# Fitting an antibody to a Streptomyces barrel-like protein

A proline, the first of two in a row, sits in a loop of the target with antibody tyrosines gathered around it. The target is an allene oxide cyclase barrel-like domain-containing protein from Streptomyces, and the binder is an antibody Fv with a heavy chain (HC) and a light chain (LC).

Target sequence: MQQLTRFPVTTGSVSQGDQVVVRSVLTDEAGNTVGETHGTCTTTRGIIQPGDEEAEQCLVTYTLPGGQITVQGMYFNYLDQGPFDNAITGGTGEYKKARGWVHSDTIRTTPPVKRRFTIHLV

Starting Fv: VH: EVQLVESGGGLVQPGGSLRLSCAASGFTFSDNSSHWVRQAPGKGLEWVASIYLEGDTKYYADSVKGRFTISADTSKNTAYLQMNSLRAEDTAVYYCARYMDSDDRDTFVAFAYWGQGTLVTVSS VL: DIQMTQSPSSLSASVGDRVTITCRASQSLYSPFAWYQQKPGKAPKLLIYSTNKLQSGVPSRFSGSRSGTDFTLTISSLQPEDFATYYCQQYSLITYTNTFGQGTKVEIK

A model of the two together, with the target as the first chain:
Amino acid sequence: MQQLTRFPVTTGSVSQGDQVVVRSVLTDEAGNTVGETHGTCTTTRGIIQPGDEEAEQCLVTYTLPGGQITVQGMYFNYLDQGPFDNAITGGTGEYKKARGWVHSDTIRTTPPVKRRFTIHLV
Amino acid sequence: EVQLVESGGGLVQPGGSLRLSCAASGFTFSDNSSHWVRQAPGKGLEWVASIYLEGDTKYYADSVKGRFTISADTSKNTAYLQMNSLRAEDTAVYYCARYMDSDDRDTFVAFAYWGQGTLVTVSS
Amino acid sequence: DIQMTQSPSSLSASVGDRVTITCRASQSLYSPFAWYQQKPGKAPKLLIYSTNKLQSGVPSRFSGSRSGTDFTLTISSLQPEDFATYYCQQYSLITYTNTFGQGTKVEIK
């Protein structure tokens, strides 16, 4: 499940400075709830003319039974493109020493929207 | 083999109600969505409504919001469109449609399966 | 809401011609995009999904492309069986709704 709210600078446009807040439920492959993600994205490159590509920077926190993992990186063209690798910037609890990246891939764009996340710890 | 069969079309007076059915076979209904697309005589295609069965979420075109209700009965592999407060501009052939099957990524949001349509005529 | 401006509304061409049909979204949103062919008295038939991917059984003379908010269906060498009306369709990743273009009727001279 995903909750998403947009705050456009200009209604009906993809503009630099657009804000998105997002909450997602994390499940394991069997469908059991194991946590949530909470994130914000800011559009840094809007679409001004045909051929432009939207770019946004996202900050996402994974809330897991053992603690939190923080992830930061770029998304392009919202959910239309993937997969993306984003950097693990830190963690708490069991993840205090977390380093690595999260590979994310959108596997369903219709409700409920689903992304597969693979956490790579080094 | 995927098959979609619409039924329930007919003649109805303005302000009346009608319920369309879409019986489906050849796929697992509980993992999918169901959609209605209509076409007025001599006009283009208009998406009407969608139901996404996982999570039971429903979406409607602005032209039918508050008047039409999409639903599904997974035990009967059947989707429904309840149409209330019908207007002359609701006169159309109503198709049920489904997205392509996907065993991988989500890029398949396109209507690959269509029924033959059922005619709804709203007239005095 | 997304508005699709499909152009041209109709066209006439000869067998063998290259035909281009364009849909322009009124908003600068990226979303999955498809093209359909419809012949009189029949349900629509999916041609192109995900902007540029060819549905199984569709001839390779059909192709799709995108530049920004402009989406293009191309028939590289028009055939007699391509006489039909063509529709674009866009799915919104934001509102989870669908919008069709107004249609382009292709007539063969």

Every structure and outcome here is a computer prediction, untested at the bench. Numbering runs sequentially along each chain, without an antibody numbering scheme. Each variant is compared with the parent sequence, meaning the best design up to that point.

## The proline loop and the light-chain edge

Q: HC Y52 rests on target T110 and P111, and LC L93 on target Y78 and T109. What does HC Y52D + LC L93V do?

A: The modelled interface deteriorates sharply, and no reliable pose emerges. Both swaps shrink a packing side chain, and one puts a charge beside a proline ring. Either could be responsible.

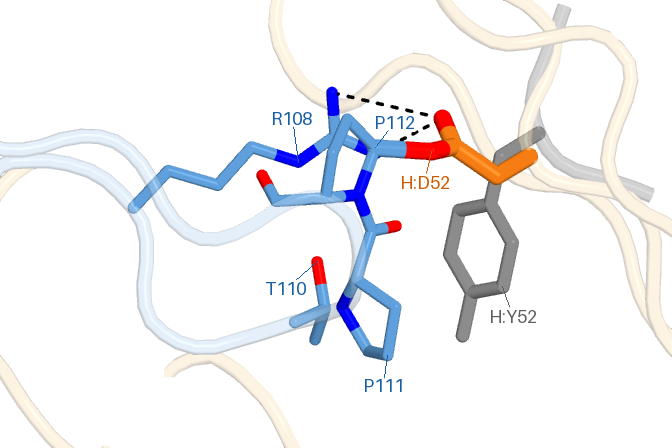
HC Y52D near target T110 and P111, with the old side chain in gray, the new one in orange and target residues in blue. Dashes in these pictures mark polar contacts in a single prediction; the text counts only contacts that most of the models share.

Q: LC L29 grazes target V14, while LC I94 lies against target R6. How does LC L29M + I94V fare?

A: The pair is predicted to be tolerated, without gain, so the parent sequence stays. The pose shifts, LC M29 reaches target I47, D52 and E53, and LC V94 only brushes R6.

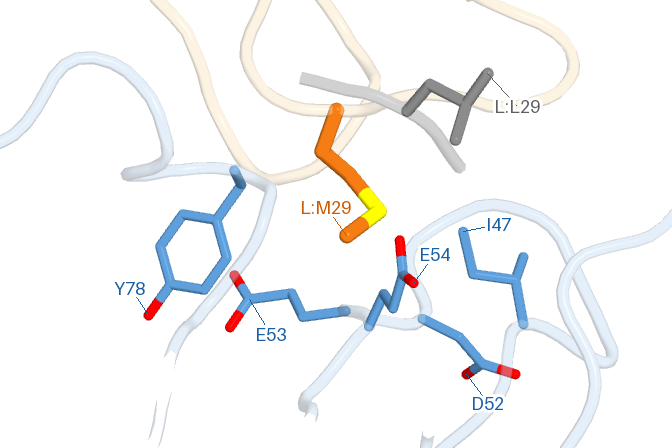
LC L29M near target I47, D52 and E53, with the old binder laid onto the new pose.

Q: What about LC I94V alone, at that contact with target R6?

A: Predicted affinity holds level, and the swap is not kept. Valine packs against target L4 and R6, so a slightly smaller branched side chain apparently serves as well.

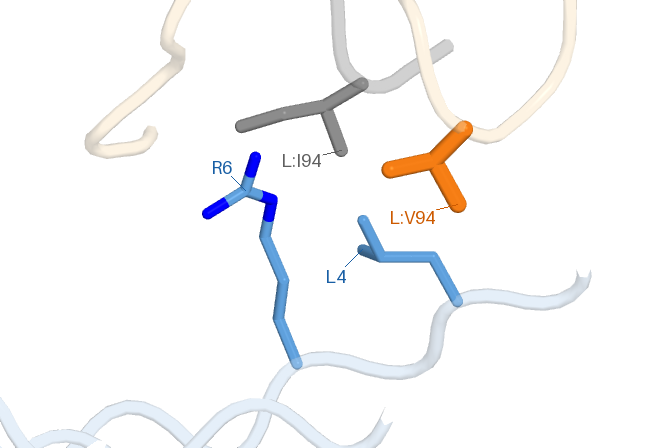
LC I94V beside target L4 and R6.

Q: HC E54 forms salt bridges with target R108 and K114 and touches P112. What follows from HC E54Y?

A: Predicted affinity falls, and the model cannot settle on a pose. Tyrosine lacks the negative charge that complements those two basic residues, which is the likely cost.

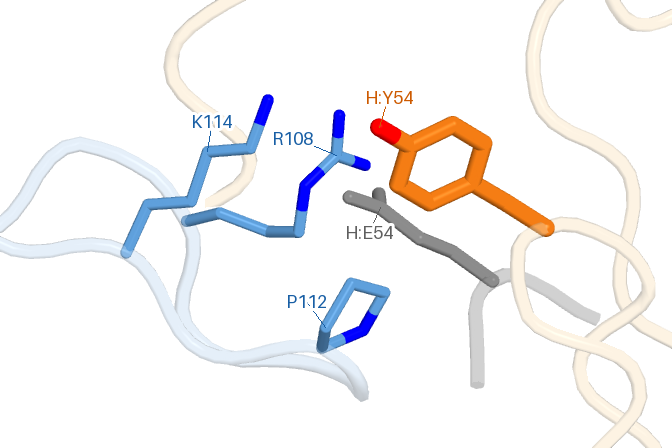
HC E54Y with target R108, P112 and K114.

Q: Neither HC G55 nor LC S92 touches the target consistently. What happens with HC G55E + LC S92D?

A: Predicted affinity is about the same, and the parent sequence stands. In a shifted pose, HC E55 meets target P112 while LC D92 finds no partner. Salt bridges from HC E54 to target K114 and from HC R105 to target D105 disappear, perhaps offsetting the new contact.

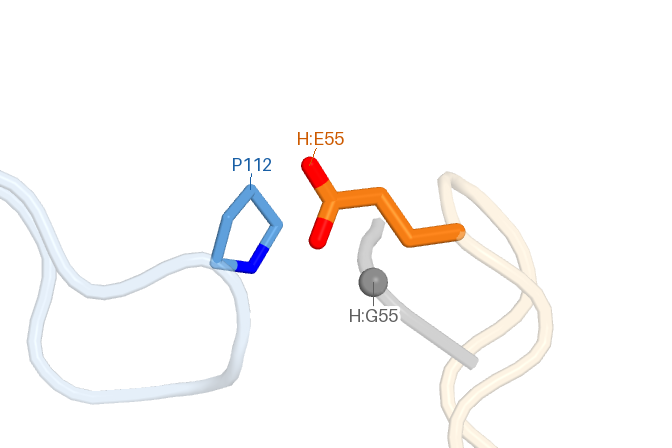
HC G55E beside target P112.

## Light-chain loops L1 and L3

Q: LC P32 has no stable contact, and LC L93 sits against target Y78 and T109. How does LC P32T + L93W compare?

A: The modelled interface improves, and this variant becomes the parent sequence. LC W93 spreads across target T106, T109 and V113, while LC T32 just brushes target L79. Elsewhere, HC D106 gains a salt bridge with target R108, and LC S28 a hydrogen bond with target E54. The broad tryptophan ring plausibly fills the space better, but removing a proline may also relax its loop, so the credit cannot be divided.

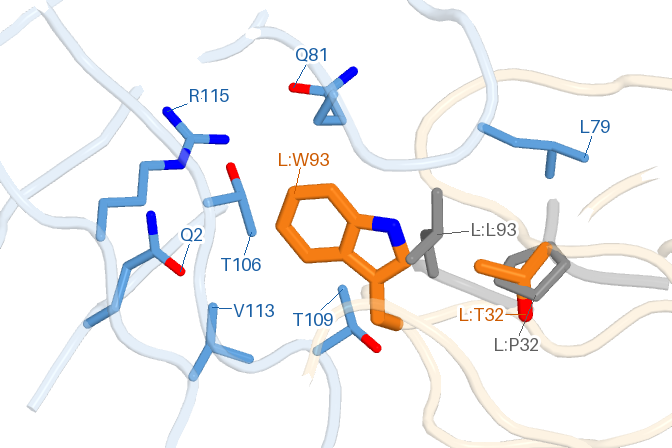
LC L93W and P32T among target L79, T106, T109 and V113.

Q: LC L29 now lies on target E54, and LC S92 remains unpartnered. What comes of LC L29M + S92D?

A: This combination is predicted to be advantageous and is carried forward. The flexible methionine reaches target E54, E56, Y75 and N77, and LC D92 forms a salt bridge with target R6. Both swaps appeared earlier in pairs that brought no gain, so their value probably depends on the surrounding residues and the pose.

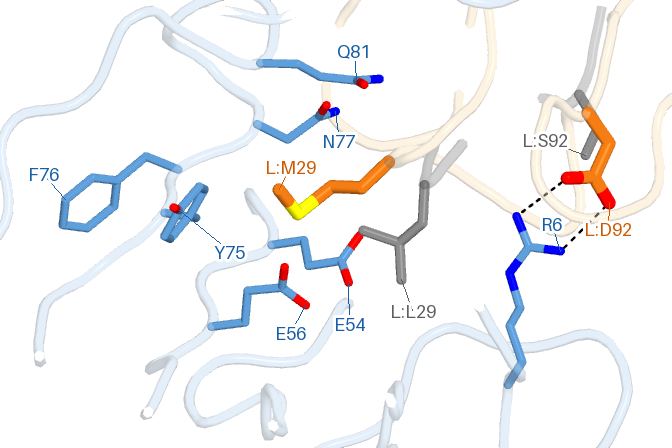
LC L29M and S92D with target R6, E54, E56, Y75 and N77.

Q: HC Y59 leans on target P111, and LC S28 hydrogen-bonds to target E54. What is the effect of HC Y59L + LC S28Y?

A: Predicted affinity falls, so neither swap is kept. HC L59 loses hold of the proline, and LC Y28 trades the hydrogen bond for packing on target V14 and L79. The pose moves, drawing LC M29 away from target E54 and E56. The lost ring, the added bulk or both could be to blame.

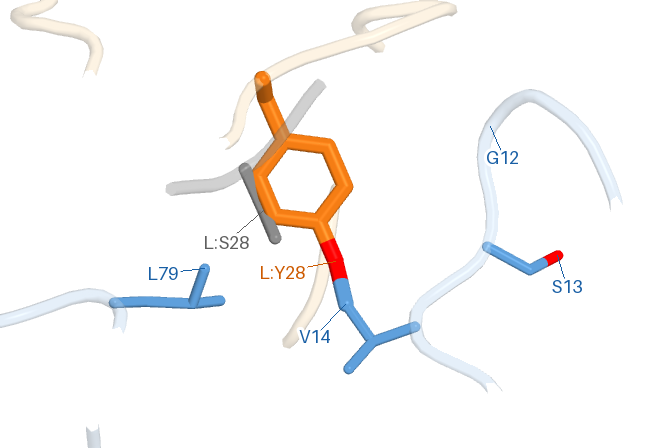
LC S28Y near target V14 and L79, with the old binder laid onto the new pose.

Q: LC Y96 packs against target P111 and V113. What does removing its hydroxyl, with LC Y96F, do?

A: Predicted affinity rises, giving a new parent sequence. The ring keeps the same partners, and HC R105 regains its salt bridge with target D105. The local contacts do not explain the gain, though a plain phenyl ring may suit nonpolar proline and valine better.

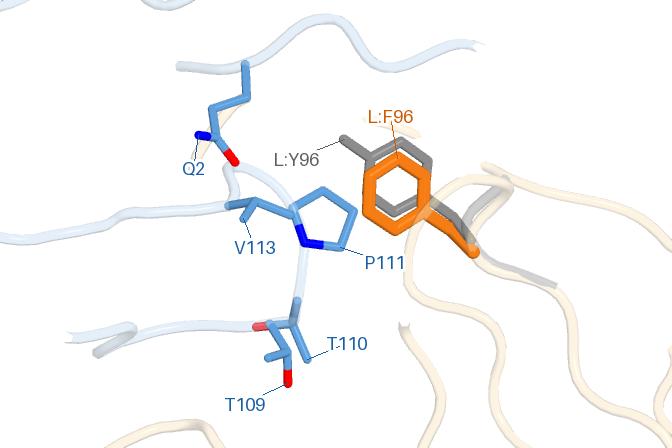
LC Y96F with target P111 and V113.

## Around target T109 and R6

Q: HC Y59 touches target P111, while LC Y91 packs on target T109 and hydrogen-bonds to its backbone. How does HC Y59D + LC Y91W fare?

A: It is predicted to be severely damaging, and no trustworthy pose remains. Aspartate offers the proline little surface, and tryptophan cannot put a donor where the tyrosine hydroxyl was. Their separate costs are unknown.

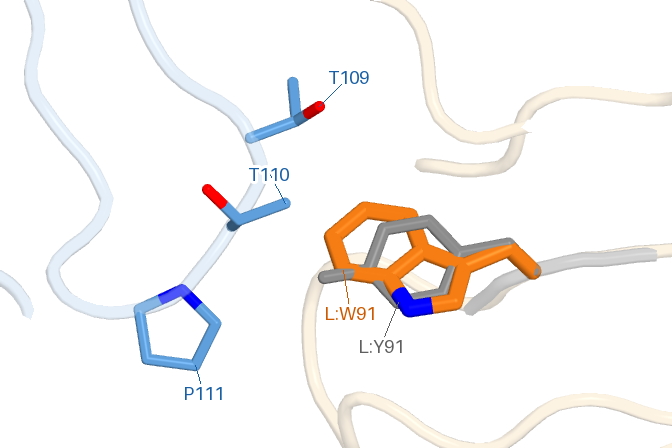
LC Y91W near target T109, T110 and P111, with the variant laid onto the earlier design's pose.

Q: HC R105 forms a salt bridge with target D105 and a hydrogen bond to the backbone of target T106, and LC F96 covers target P111 and V113. What about HC R105S + LC F96Y?

A: Predicted affinity falls steeply, and the parent sequence is retained. HC S105 only skims target I107, while LC Y96 keeps the ring's contacts. Restoring tyrosine undoes the earlier gain, but the size of the fall suggests that losing arginine's charge and reach adds to it.

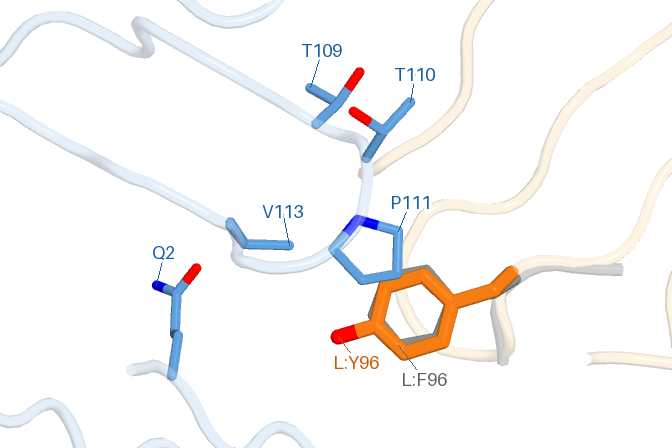
LC F96Y beside target P111 and V113.

Q: LC Y91 holds target T109 by packing and by a hydrogen bond to its backbone. What does LC Y91T do alone?

A: The modelled interface deteriorates greatly. Threonine makes no lasting contact, and LC Y30 slips off target E56. Threonine has a hydroxyl too, but it is probably too short to deliver it to the target's backbone.

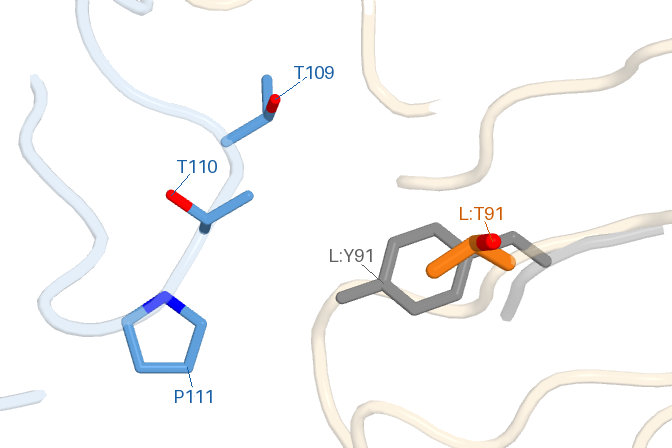
LC Y91T with target T109, T110 and P111.

Q: LC D92 pairs with target R6. What happens on returning to serine, with LC D92S?

A: Predicted affinity falls, so aspartate stays. Serine has no steady partner, LC I94 loses its packing on R6, and the salt bridge between HC R105 and target D105 goes too. This single swap shows that the acid contributes here, probably because this pose brings it within reach of the arginine.

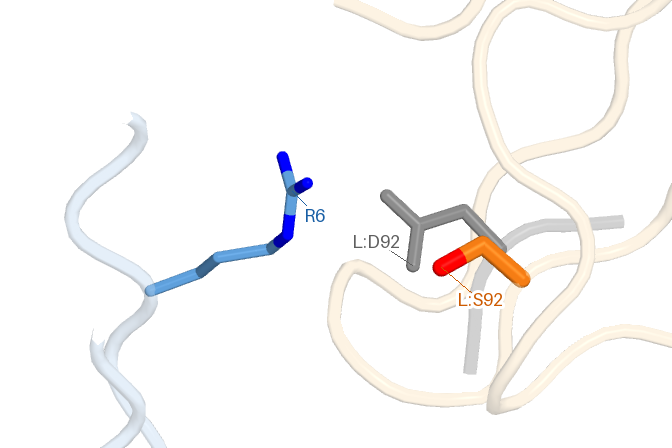
LC D92S beside target R6.

Q: HC F108 has no regular target contact, and LC Y91 is bonded to the backbone of target T109. What results from HC F108Y + LC Y91F?

A: The pair is predicted to be very damaging and is set aside. Neither new ring contacts the target steadily, and HC V109 loses its packing on target T110. Together with the threonine result, this suggests that LC position 91 needs both reach and a hydroxyl, although HC F108Y may share the blame.

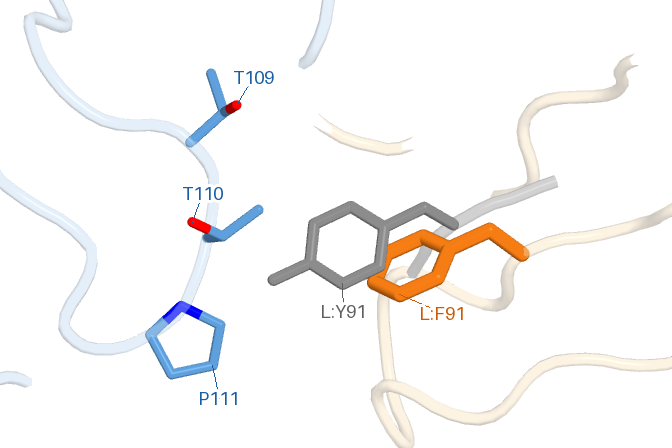
LC Y91F near target T109, T110 and P111.

## Heavy-chain loops H2 and H3

Q: HC Y52 covers target T110 and P111, and LC I94 lies on target L4 and R6. How does HC Y52A + LC I94P compare?

A: Predicted affinity falls a long way, with no dependable pose, and the parent sequence is unchanged. Both variants that remove HC Y52 lose the pose, hinting that its ring anchors the binder. Neither isolates it, however, and proline could well distort the LC loop.

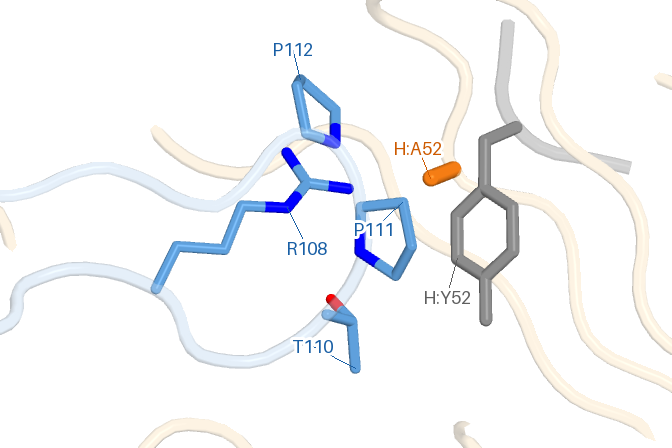
HC Y52A with target T110 and P111.

Q: HC D106 now hydrogen-bonds to target T110. What does HC D106S do?

A: The modelled interface improves, and the swap is kept. HC S106 makes backbone-to-backbone hydrogen bonds with target I107 and T109 and packs on R108, while LC S67 gains a hydrogen bond to the backbone of target G51. A small, uncharged side chain may let the loop lie closer along the edge of the target's strand.

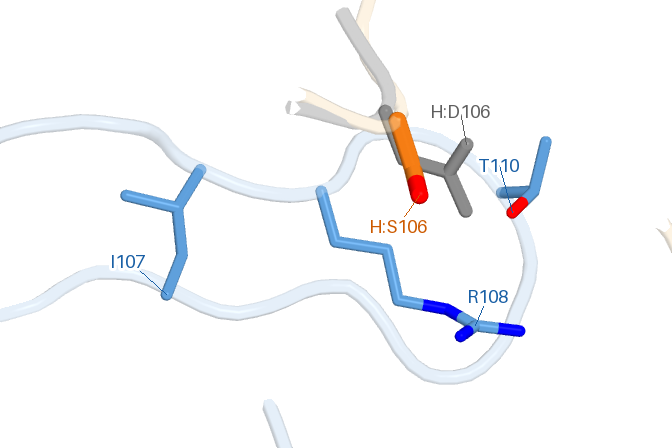
HC D106S with target I107, R108 and T110.

## What the target asks of a binder

The best design carries HC D106S and LC L29M + P32T + S92D + L93W + Y96F. Its modelled interface is confident and greatly improved over the start.

Final Fv: VH: EVQLVESGGGLVQPGGSLRLSCAASGFTFSDNSSHWVRQAPGKGLEWVASIYLEGDTKYYADSVKGRFTISADTSKNTAYLQMNSLRAEDTAVYYCARYMDSDDRSTFVAFAYWGQGTLVTVSS VL: DIQMTQSPSSLSASVGDRVTITCRASQSMYSTFAWYQQKPGKAPKLLIYSTNKLQSGVPSRFSGSRSGTDFTLTISSLQPEDFATYYCQQYDWITFTNTFGQGTKVEIK

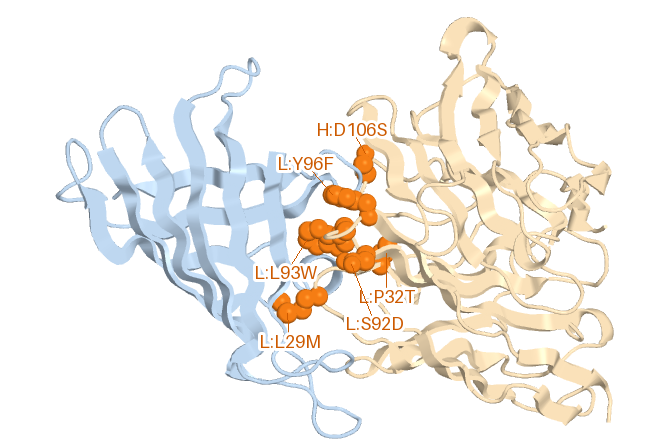
The whole final complex, with the target in pale blue, the binder in pale orange and side chains that differ from the start as orange spheres.

The predictions favor aromatic rings around the target loop from T109 to V113: tyrosines at HC 52, 59 and 99, phenylalanine at LC 96 and tryptophan at LC 93, though the tryptophan's benefit is never isolated. At LC 91 they favor tyrosine, whose hydroxyl reaches the backbone of target T109.

Around that core, they favor matched charges, with HC E54 facing target R108, HC R105 facing target D105 and LC D92 facing target R6. Serine suits HC 106, where the backbone does the bonding. LC S28, M29 and Y30 cover the region around target E54, E56 and Y78, and LC 94 accepts valine as well as isoleucine, at least in the starting design.

The predictions argue against neutralizing those paired charges or replacing LC Y91. With less certainty, since the swaps come in pairs, they also discourage small or acidic residues in place of the rings on target P111, bulk at LC 28 and proline at LC 94.